# Reading an antibody interface around a helical tyrosine

A tyrosine on one helix of the target, a bacterial phosphoribosylglycinamide formyltransferase, is the landmark of this site: both chains of an antibody Fv meet around its ring.

The target sequence, which may be a single domain of the protein: MILSMRIITELKEILYAKGLTLKFVAQELEKRLNKPYTLANLSNKLRNETITYREMKLIAEIIGSNLELK

The starting Fv: VH: EVQLVQSGAEVKKPGASVKVSCKASGYTLTDYIMHWVRQAPGQGLEWIGYISLRYSLMTYRRKFQGRVTMTADTSTSTVYMELSSLRSEDTAVYYCARTLSRDSFYFLGYWGQGTLVTVSS VL: DVQVTQSPSSLSASVGDRVTITCRSSQSLLDDQGINLLSWYLHKPGKAPQLLIYEASSLASGVPDRFSGSGSGTDFTLTISSLQPEDFATYYCQQSYDPTQTFGQGTKVEIK

This is the structural model for those sequences.
């Protein structure tokens, strides 16, 4: 088993590969949730692994990817 | 030891295409991002784009969008950059460069020796 | 786009001199975790570029400790404490905050 990276590092690598930023994702989350959602909020939830499955599903939609268990 | 060995110099006419290869050794090709950077005579370094082999995704500088294609052959541990519709200003030394590490994927730690592409009429 | 501008464009120096090169970014290069996404490269004609400094101040493996990087946010400095014959080259900063990478225009360090 490959030792998994932290979710924030993995997401940032995928975003980088797509030419996107975490800031862009936070802005899109704010739009879709229709409430304030800052880069700091997103970063903290990812670093602390307190991000919800609903939030991850929205992120996947924003970047055009699917969540997969590996 | 990480090594990146590029294909030899090429001379092309305007309107042609060139495909530069970068053969990687000393690591698993699909674990790291590969960048391409060029330097035209008398100019600084210019970033072209990168390919993430892990996700099969590419990002190109807008000026090259539509003219550049990056691919890989994992069976030969080789990354390719193809640049089409060549112009004289595309004359440059082209470098492949691998990211420093999985955790420090922002920085270009390992470089190929460069491939001179000359575009002349 | 994020722009980075180096100063000076060129300089003349002697072996043993202290050399300072600056890089200024059009916006902060700090990521969400407080890491500066700024690197420095050395480039000689006919050779591949070489990574010197990453994360603004971390020395790359195999790079002599006469090289150091400092600064944060928008203003960064590369220092060579005592210039050696092999250090006559062109130096580039690079920002990686924006996935569309940008190099500075370069600083040519020439023998006086």
């Amino acid at each position: 088993m490959i030792l998994s990276m932290r979710i924030i590092t993995e997401l940032k690598e995928i975003l980088y590969a797509k030419g996107l930023t975490l800031k862009f994702v936070a802005q899109e989350l704010e739009k879709r949730l229709n409430k304030p959602y800052t880069l700091a909020n997103l970063s903290n939830k990812l670093r602390n692994e307190t991000i919800t499955y609903r939030e991850m599903k929205l992120i996947a939609e924003i970047i055009g990817s699917n969540l997969e268990l590996k | 030891e990480v090594q990146l060995v590029q294909s030899g110099a090429e001379v092309k006419k305007p309107g042609a295409s060139v495909k530069v290869s970068c053969k990687a050794s000393g690591y698993t090709l699909t674990d790291y991002i590969m960048h391409w950077v060029r330097q035209a005579p008398g100019q600084g370094l210019e970033w072209i784009g990168y390919i993430s082999l892990r996700y099969s995704l590419m990002t190109y500088r807008r000026k090259f969008q539509g003219r550049v294609t990056m691919t890989a052959d994992t069976s030969t541990s080789t990354v390719y950059m193809e640049l089409s519709s060549l112009r004289s200003e595309d004359t440059a030394v082209y470098y492949c460069a691998r990211t420093l590490s999985r955790d420090s994927f922002y920085f270009l730690g390992y470089w190929g020796q460069g491939t001179l592409v000359t575009v002349s009429s | 786009d994020v722009q980075v501008t180096q100063s000076p464009s060129s300089l003349s120096a002697s072996v043993g001199d202290r050399v300072t090169i600056t890089c200024r970014s059009s916006q902060s290069l700090l990521d969400d975790q407080g890491i500066n996404l700024l690197s420095w490269y050395l480039h000689k004609p006919g050779k591949a570029p070489q990574l010197l400094i990453y994360e603004a101040s971390s020395l790359a493996s195999g790079v002599p400790d006469r090289f150091s990087g400092s600064g944060s946010g928008t203003d960064f400095t590369l220092t060579i404490s005592s210039l050696q014959p092999e250090d006559f080259a062109t130096y580039y900063c690079q920002q990686s905050y924006d996935p569309t990478q940008t190099f500075g225009q370069g600083t040519k360090v020439e023998i006086k």

Every structure and every change in binding described here comes from computational prediction, and none from laboratory measurement. Binder residues are marked HC (heavy chain) or LC (light chain) and numbered sequentially along each chain, without an antibody numbering scheme. Numbered residues with no chain label belong to the target.

The landmark is Tyr16, initially contacted by HC Ile33, HC Tyr50, HC Phe105, HC Tyr106, LC Pro99 and LC Gln101. Nearby, CDR-H2 covers Ala17 and Lys18, while CDR-H3 and CDR-L1 make salt bridges with Glu13 and Lys12, respectively. Each variant is compared with its parent sequence, the best design up to that point.

## Tyr16 and the end of its helix

LC p.Gln101His, in CDR-L3, is predicted to bind more weakly. The glutamine hydrogen-bonds to Tyr16, whereas the histidine cannot be placed with confidence. Losing that bond is a plausible cause, though the uncertain placement limits the inference.

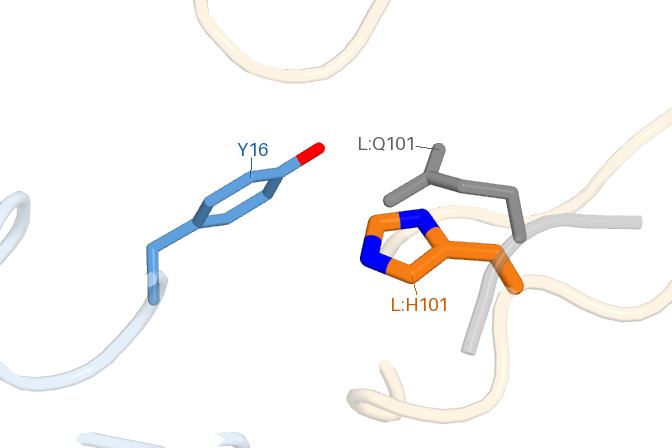
LC p.Gln101His beside target Tyr16, with the old side chain in gray, the new one in orange and the target in blue. Dashes in these pictures mark polar contacts in a single prediction; the discussion ignores those that don't recur across predictions.

HC p.Leu57Glu, in CDR-H2, is predicted to improve binding. Glutamate lies against Ala17 and Lys18 as leucine does, and adds a salt bridge to Lys18. Pairing the charge while keeping the packing probably explains the gain. This variant becomes the parent sequence.

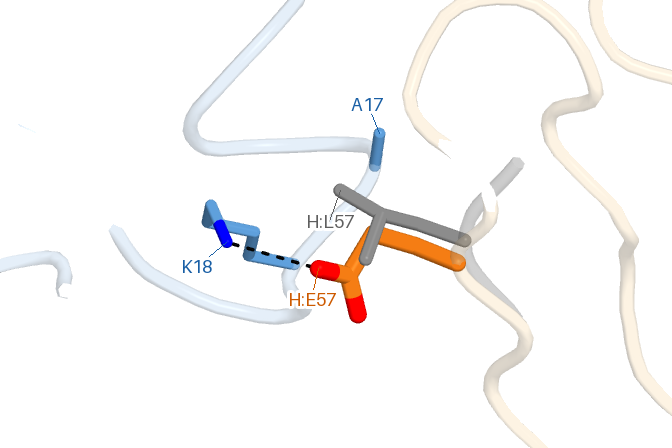
HC p.Leu57Glu with target Ala17 and Lys18.

With HC p.Tyr50Pro, also in CDR-H2, the modelled interaction gets stronger. The tyrosine rests on Tyr16 and Ala17 and hydrogen-bonds to the Tyr16 backbone, while proline only grazes Ala17. Elsewhere, some contacts with Ala17 and Leu22 disappear, but HC His35 and LC Gln101 now pack against Tyr16. Removing a bulky ring may let these neighbours close around the target's tyrosine. The proline is carried forward.

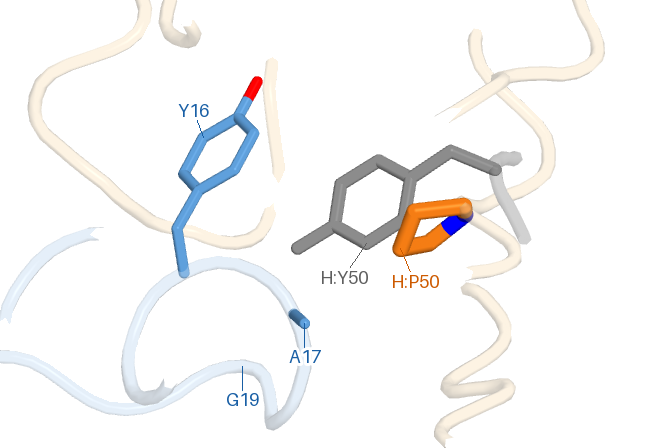
HC p.Tyr50Pro with target Tyr16, Ala17 and Gly19.

HC p.His35Met, in CDR-H1, leaves predicted binding about the same. Both side chains lean on Tyr16, suggesting that this contact needs no chemistry peculiar to histidine. The parent sequence keeps its histidine.

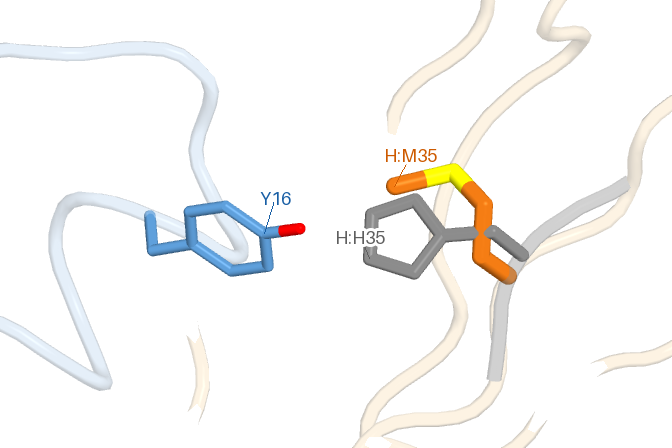
HC p.His35Met next to target Tyr16.

HC p.Glu57Ala + HC p.Arg102Lys comes out roughly level in the prediction and is not retained. Alanine still touches Ala17 and Lys18 but gives up the salt bridge. In CDR-H3, lysine preserves arginine's salt bridge to Glu13 and its contact with Met5, though not its packing against Glu13. Both mutations could be neutral, or their effects could cancel.

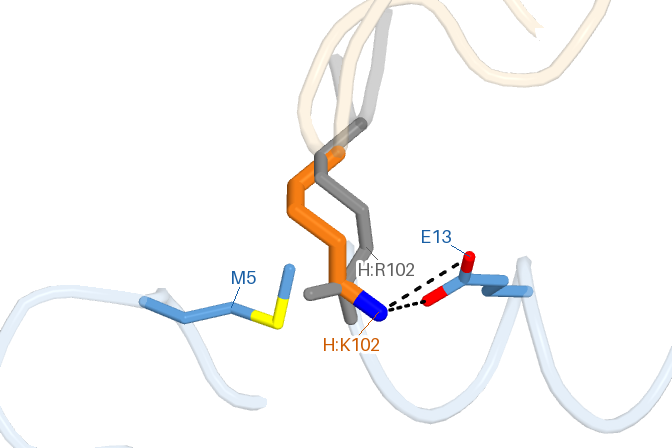
HC p.Arg102Lys with target Met5 and Glu13.

LC p.Gln101Ser is predicted to impair binding. Glutamine now both packs against Tyr16 and hydrogen-bonds to it; serine makes no lasting target contact, and several CDR-H2 contacts rearrange. Together with the histidine variant, this suggests that polarity alone is insufficient and that glutamine's reach and geometry matter.

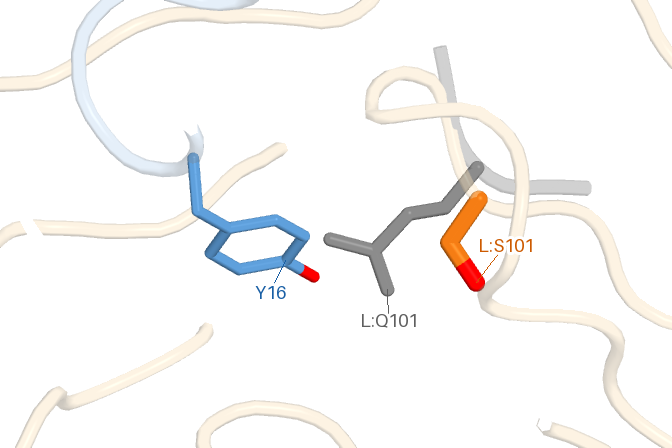
LC p.Gln101Ser next to target Tyr16.

HC p.Ile33Phe + HC p.Asp103Glu comes out behind in the prediction. In CDR-H1, phenylalanine keeps isoleucine's contacts with Glu13 and Tyr16 and adds Ala17. In CDR-H3, glutamate loses aspartate's faint contact with Thr9. Although CDR-H2 gains contacts, HC His35 leaves Tyr16 and HC Glu57 stops packing against Ala17 and Lys18. The larger ring may displace its neighbours, but neither mutation is tested alone.

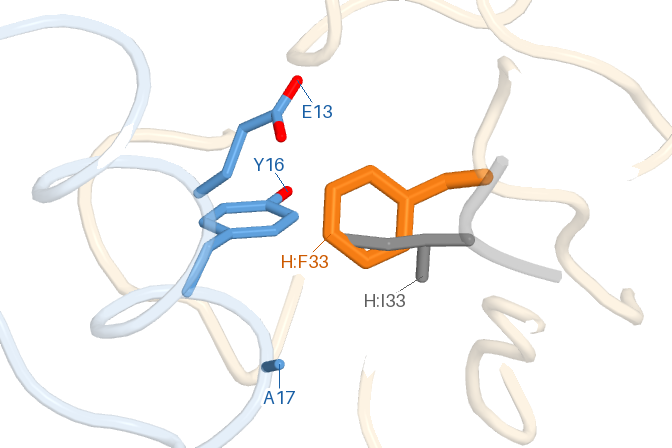
HC p.Ile33Phe with target Glu13, Tyr16 and Ala17.

HC p.Tyr106Ile, in CDR-H3, is predicted to bind far more weakly. Both residues contact Tyr16, so the contacts alone do not explain the drop. One possibility is that a flat aromatic ring fits here much better than a branched aliphatic side chain.

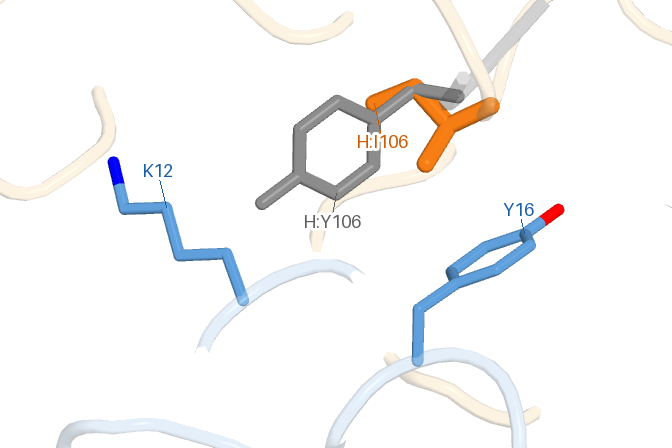
HC p.Tyr106Ile with target Lys12 and Tyr16.

## The charged neighbours, Lys12 and Glu13

HC p.Arg102Ile is predicted to diminish binding. Arginine lies along Met5 and Glu13 and forms a salt bridge with the latter, whereas isoleucine merely brushes Met5 and Thr9. Since the earlier lysine-containing variant holds level, a long, positively charged side chain seems to suit this position.

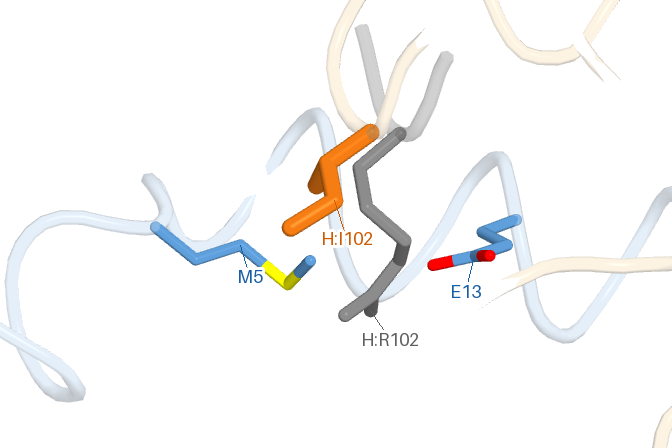
HC p.Arg102Ile with target Met5 and Glu13.

With LC p.Asp32Glu, in CDR-L1, the modelled interaction gets weaker. Glutamate retains the salt bridge to Lys12 and the packing against Leu39 and Ser43, and also reaches Leu22. However, the hydrogen bond to Ser43 goes, as does the contact of LC Pro99 with Leu20. The shorter aspartate probably positions its carboxylate better to serve both Lys12 and Ser43.

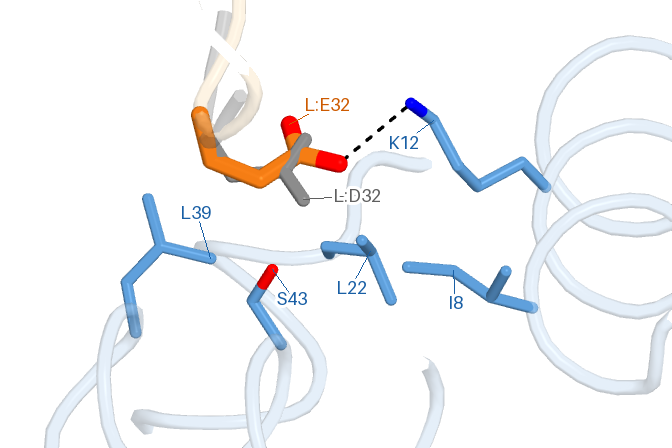
LC p.Asp32Glu with target Lys12, Leu22, Leu39 and Ser43.

HC p.Tyr55Arg, in CDR-H2, falls far behind in the prediction. Tyrosine covers Glu13 and Ile14 and hydrogen-bonds to Glu13. Arginine settles against Ile14 and Ala17, and it is HC Arg54 that gains a salt bridge to Glu13. HC Glu57 also loses its packing, and HC Arg102 leaves Met5. The lost ring and these rearrangements may both contribute: placing a positive charge near an acid does not ensure that they pair.

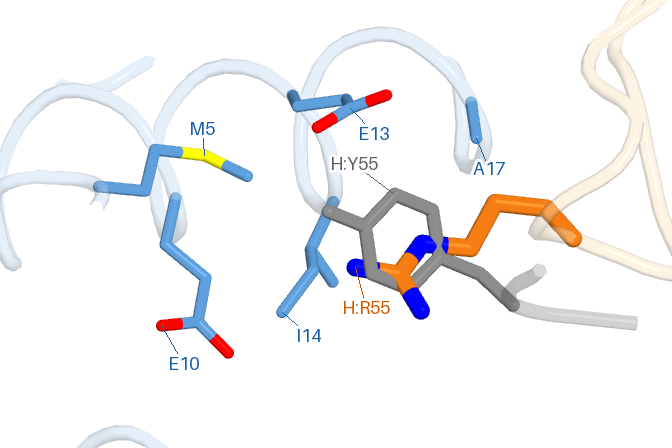
HC p.Tyr55Arg with target Met5, Glu13, Ile14 and Ala17.

## CDR-H2 and CDR-H3 along the helix

HC p.Glu57Ala + HC p.Met58Ile is predicted to bind more tightly. Alanine again keeps the packing against Ala17 and Lys18 without the salt bridge. Isoleucine just reaches Ala17, where methionine has no persistent target contact, and LC Pro99 loses Leu20. These contacts do not account for the gain. The β-branched isoleucine might favor a useful loop shape, but its effect is not isolated. Both mutations enter the parent sequence.

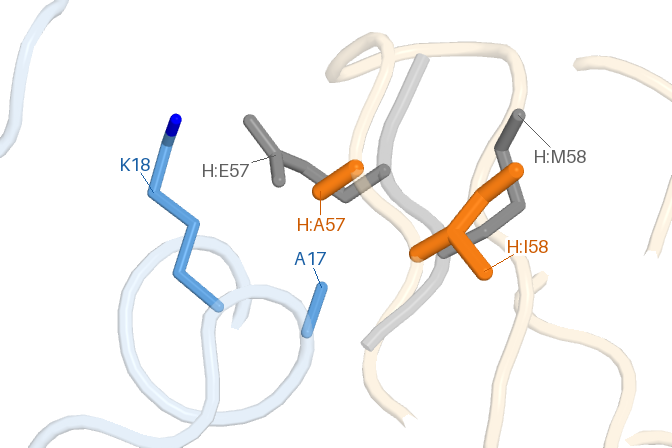
HC p.Glu57Ala + HC p.Met58Ile with target Ala17 and Lys18.

HC p.Arg102Asn + HC p.Phe105Trp is predicted to impair binding severely. Asparagine only skims Thr9 and Glu13, giving up arginine's salt bridge and its contact with Met5. Tryptophan spans Lys12, Glu13 and Tyr16 just as phenylalanine does. The missing charge is a likely contributor, although the larger ring may carry its own cost.

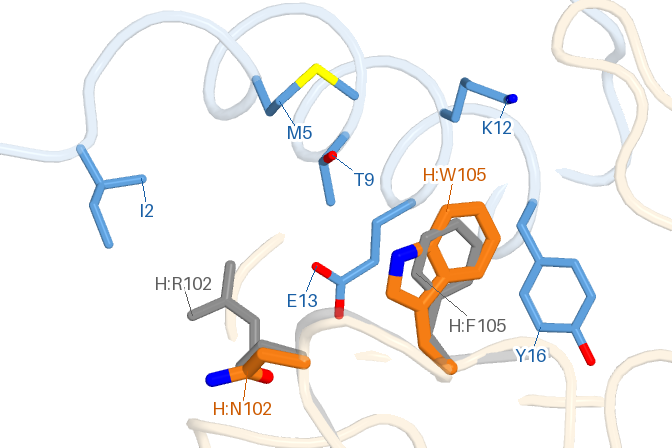
HC p.Arg102Asn + HC p.Phe105Trp with target Met5, Thr9, Lys12, Glu13 and Tyr16.

For HC p.Ala57Pro, the prediction is weaker binding. Alanine's packing against Ala17 and Lys18 dwindles to a light touch, and HC Thr59 loses its hydrogen bond to the Ala17 backbone. New contacts from HC Tyr55 to Ala17 and LC Pro99 to Tyr16 apparently do not compensate. Proline restricts the backbone, which may distort this part of CDR-H2 even though it is favored at HC position 50.

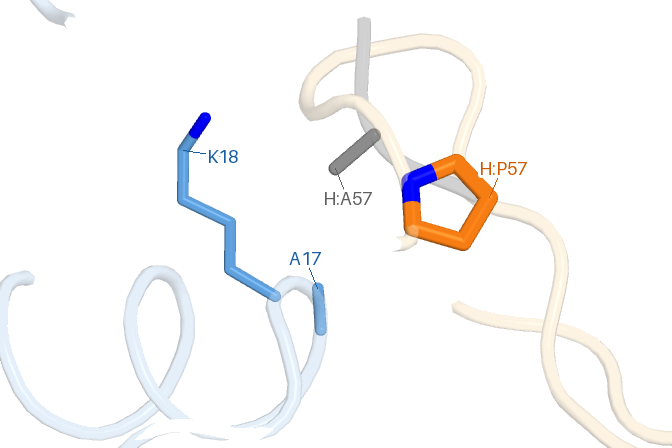
HC p.Ala57Pro with target Ala17 and Lys18.

With HC p.Ala57Tyr + HC p.Thr59Asp, the modelled interaction gets much weaker. Tyrosine maintains the contacts with Ala17 and Lys18 and adds a hydrogen bond to the Lys18 backbone. Aspartate loses threonine's bond to the Ala17 backbone and finds no stable partner on the target. A charged carboxylate cannot donate a hydrogen bond as a hydroxyl can, which may matter here, although the tyrosine could share the blame.

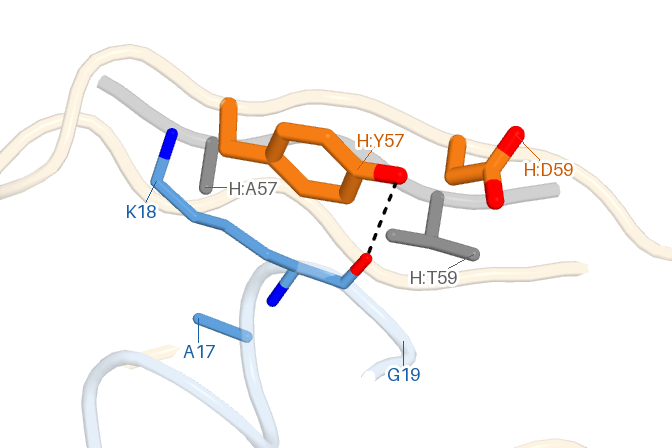
HC p.Ala57Tyr + HC p.Thr59Asp with target Ala17, Lys18 and Gly19.

HC p.Thr59Asp + HC p.Arg102Leu is predicted to diminish binding sharply. Aspartate now touches Lys18 but again lacks the bond to the Ala17 backbone. Leucine makes only glancing contact with Thr9 and Glu13, in place of arginine's salt bridge and packing. Both losses echo earlier variants, but their shares cannot be separated.

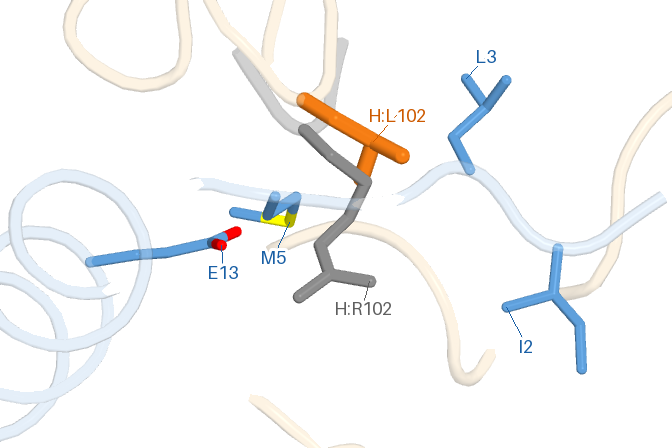
HC p.Arg102Leu with target Ile2, Leu3, Met5 and Glu13.

## Polar contacts at Lys12, Ser43 and Glu13

LC p.Asp32Leu comes out behind in the prediction. Leucine is similar in shape to aspartate but nonpolar, and it trades the Lys12 salt bridge and the Ser43 contacts for packing against Leu39. Both replacements tried here lose the Ser43 hydrogen bond, which supports a role for that bond.

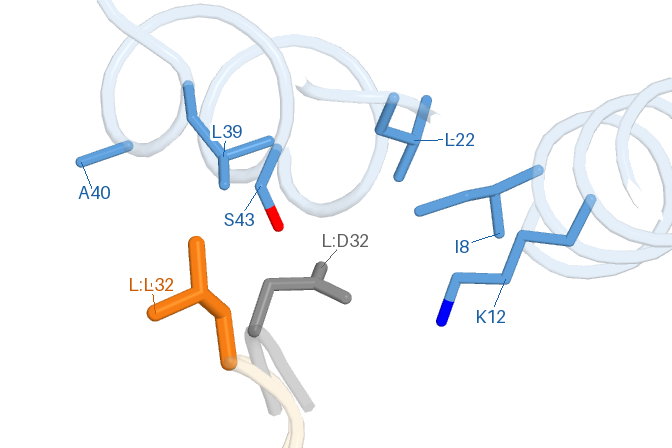
LC p.Asp32Leu with target Lys12, Leu22, Leu39 and Ser43.

HC p.Tyr55Phe makes essentially no difference to predicted binding, and the tyrosine stays. Phenylalanine keeps the packing against Glu13 and Ile14 without the hydrogen bond to Glu13. Read alongside the arginine variant, this suggests that the ring matters more than its hydroxyl.

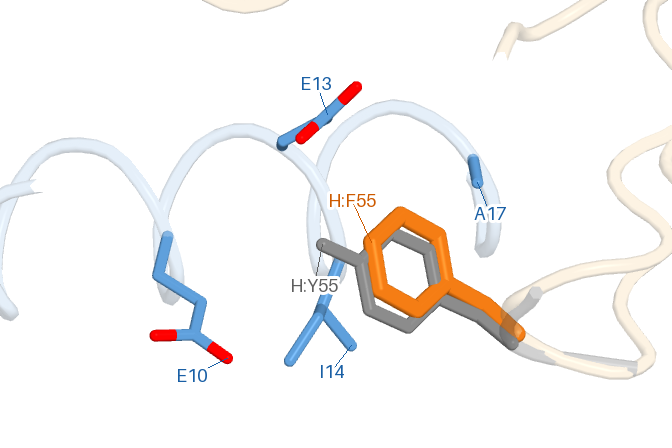
HC p.Tyr55Phe with target Glu10, Glu13, Ile14 and Ala17.

## The interface as a whole

The best design overall differs from the start by HC p.Tyr50Pro + HC p.Leu57Ala + HC p.Met58Ile. It is predicted to bind far more tightly than the starting Fv, and its interface is modelled with moderate confidence.

Its sequence: VH: EVQLVQSGAEVKKPGASVKVSCKASGYTLTDYIMHWVRQAPGQGLEWIGPISLRYSAITYRRKFQGRVTMTADTSTSTVYMELSSLRSEDTAVYYCARTLSRDSFYFLGYWGQGTLVTVSS VL: DVQVTQSPSSLSASVGDRVTITCRSSQSLLDDQGINLLSWYLHKPGKAPQLLIYEASSLASGVPDRFSGSGSGTDFTLTISSLQPEDFATYYCQQSYDPTQTFGQGTKVEIK

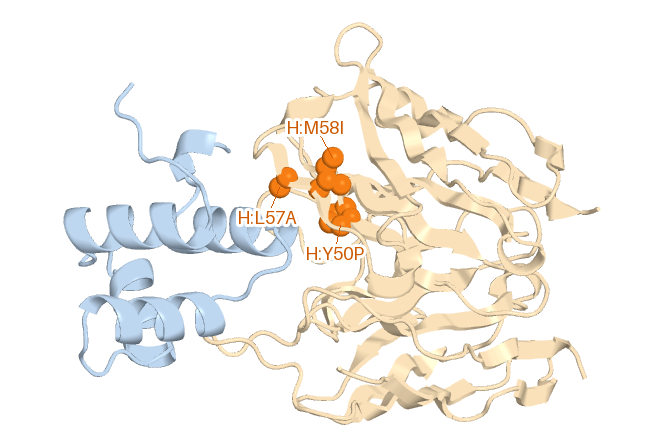
The whole final complex, with the target in pale blue, the binder in pale orange and the side chains that differ from the start as orange spheres.

The predictions favor a binder that closes around Tyr16, with tyrosine at HC 106 and a hydrogen-bonding glutamine at LC 101. HC Phe105 also lines this patch, though it is never varied alone. Proline is preferred to tyrosine at HC 50, and HC 35 accepts histidine or methionine.

Around Glu13, they favor an aromatic ring at HC 55 and a long, positive side chain at HC 102. Lys12 pairs with LC Asp31 and LC Asp32, the latter also bonding to Ser43. At the end of the helix, the preferred combination is alanine at HC 57, isoleucine at HC 58 and a threonine at HC 59 that bonds to the Ala17 backbone. A salt bridge to Lys18 appears optional.

The predictions argue against replacing the ring at HC 55 or HC 106 with a nonaromatic side chain, removing the charge at HC 102, lengthening or neutralizing LC Asp32, exchanging LC Gln101 for histidine or serine, and placing proline at HC 57. Aspartate at HC 59 and larger side chains at HC 33 or HC 105 also warrant caution, although that evidence comes only from paired mutations.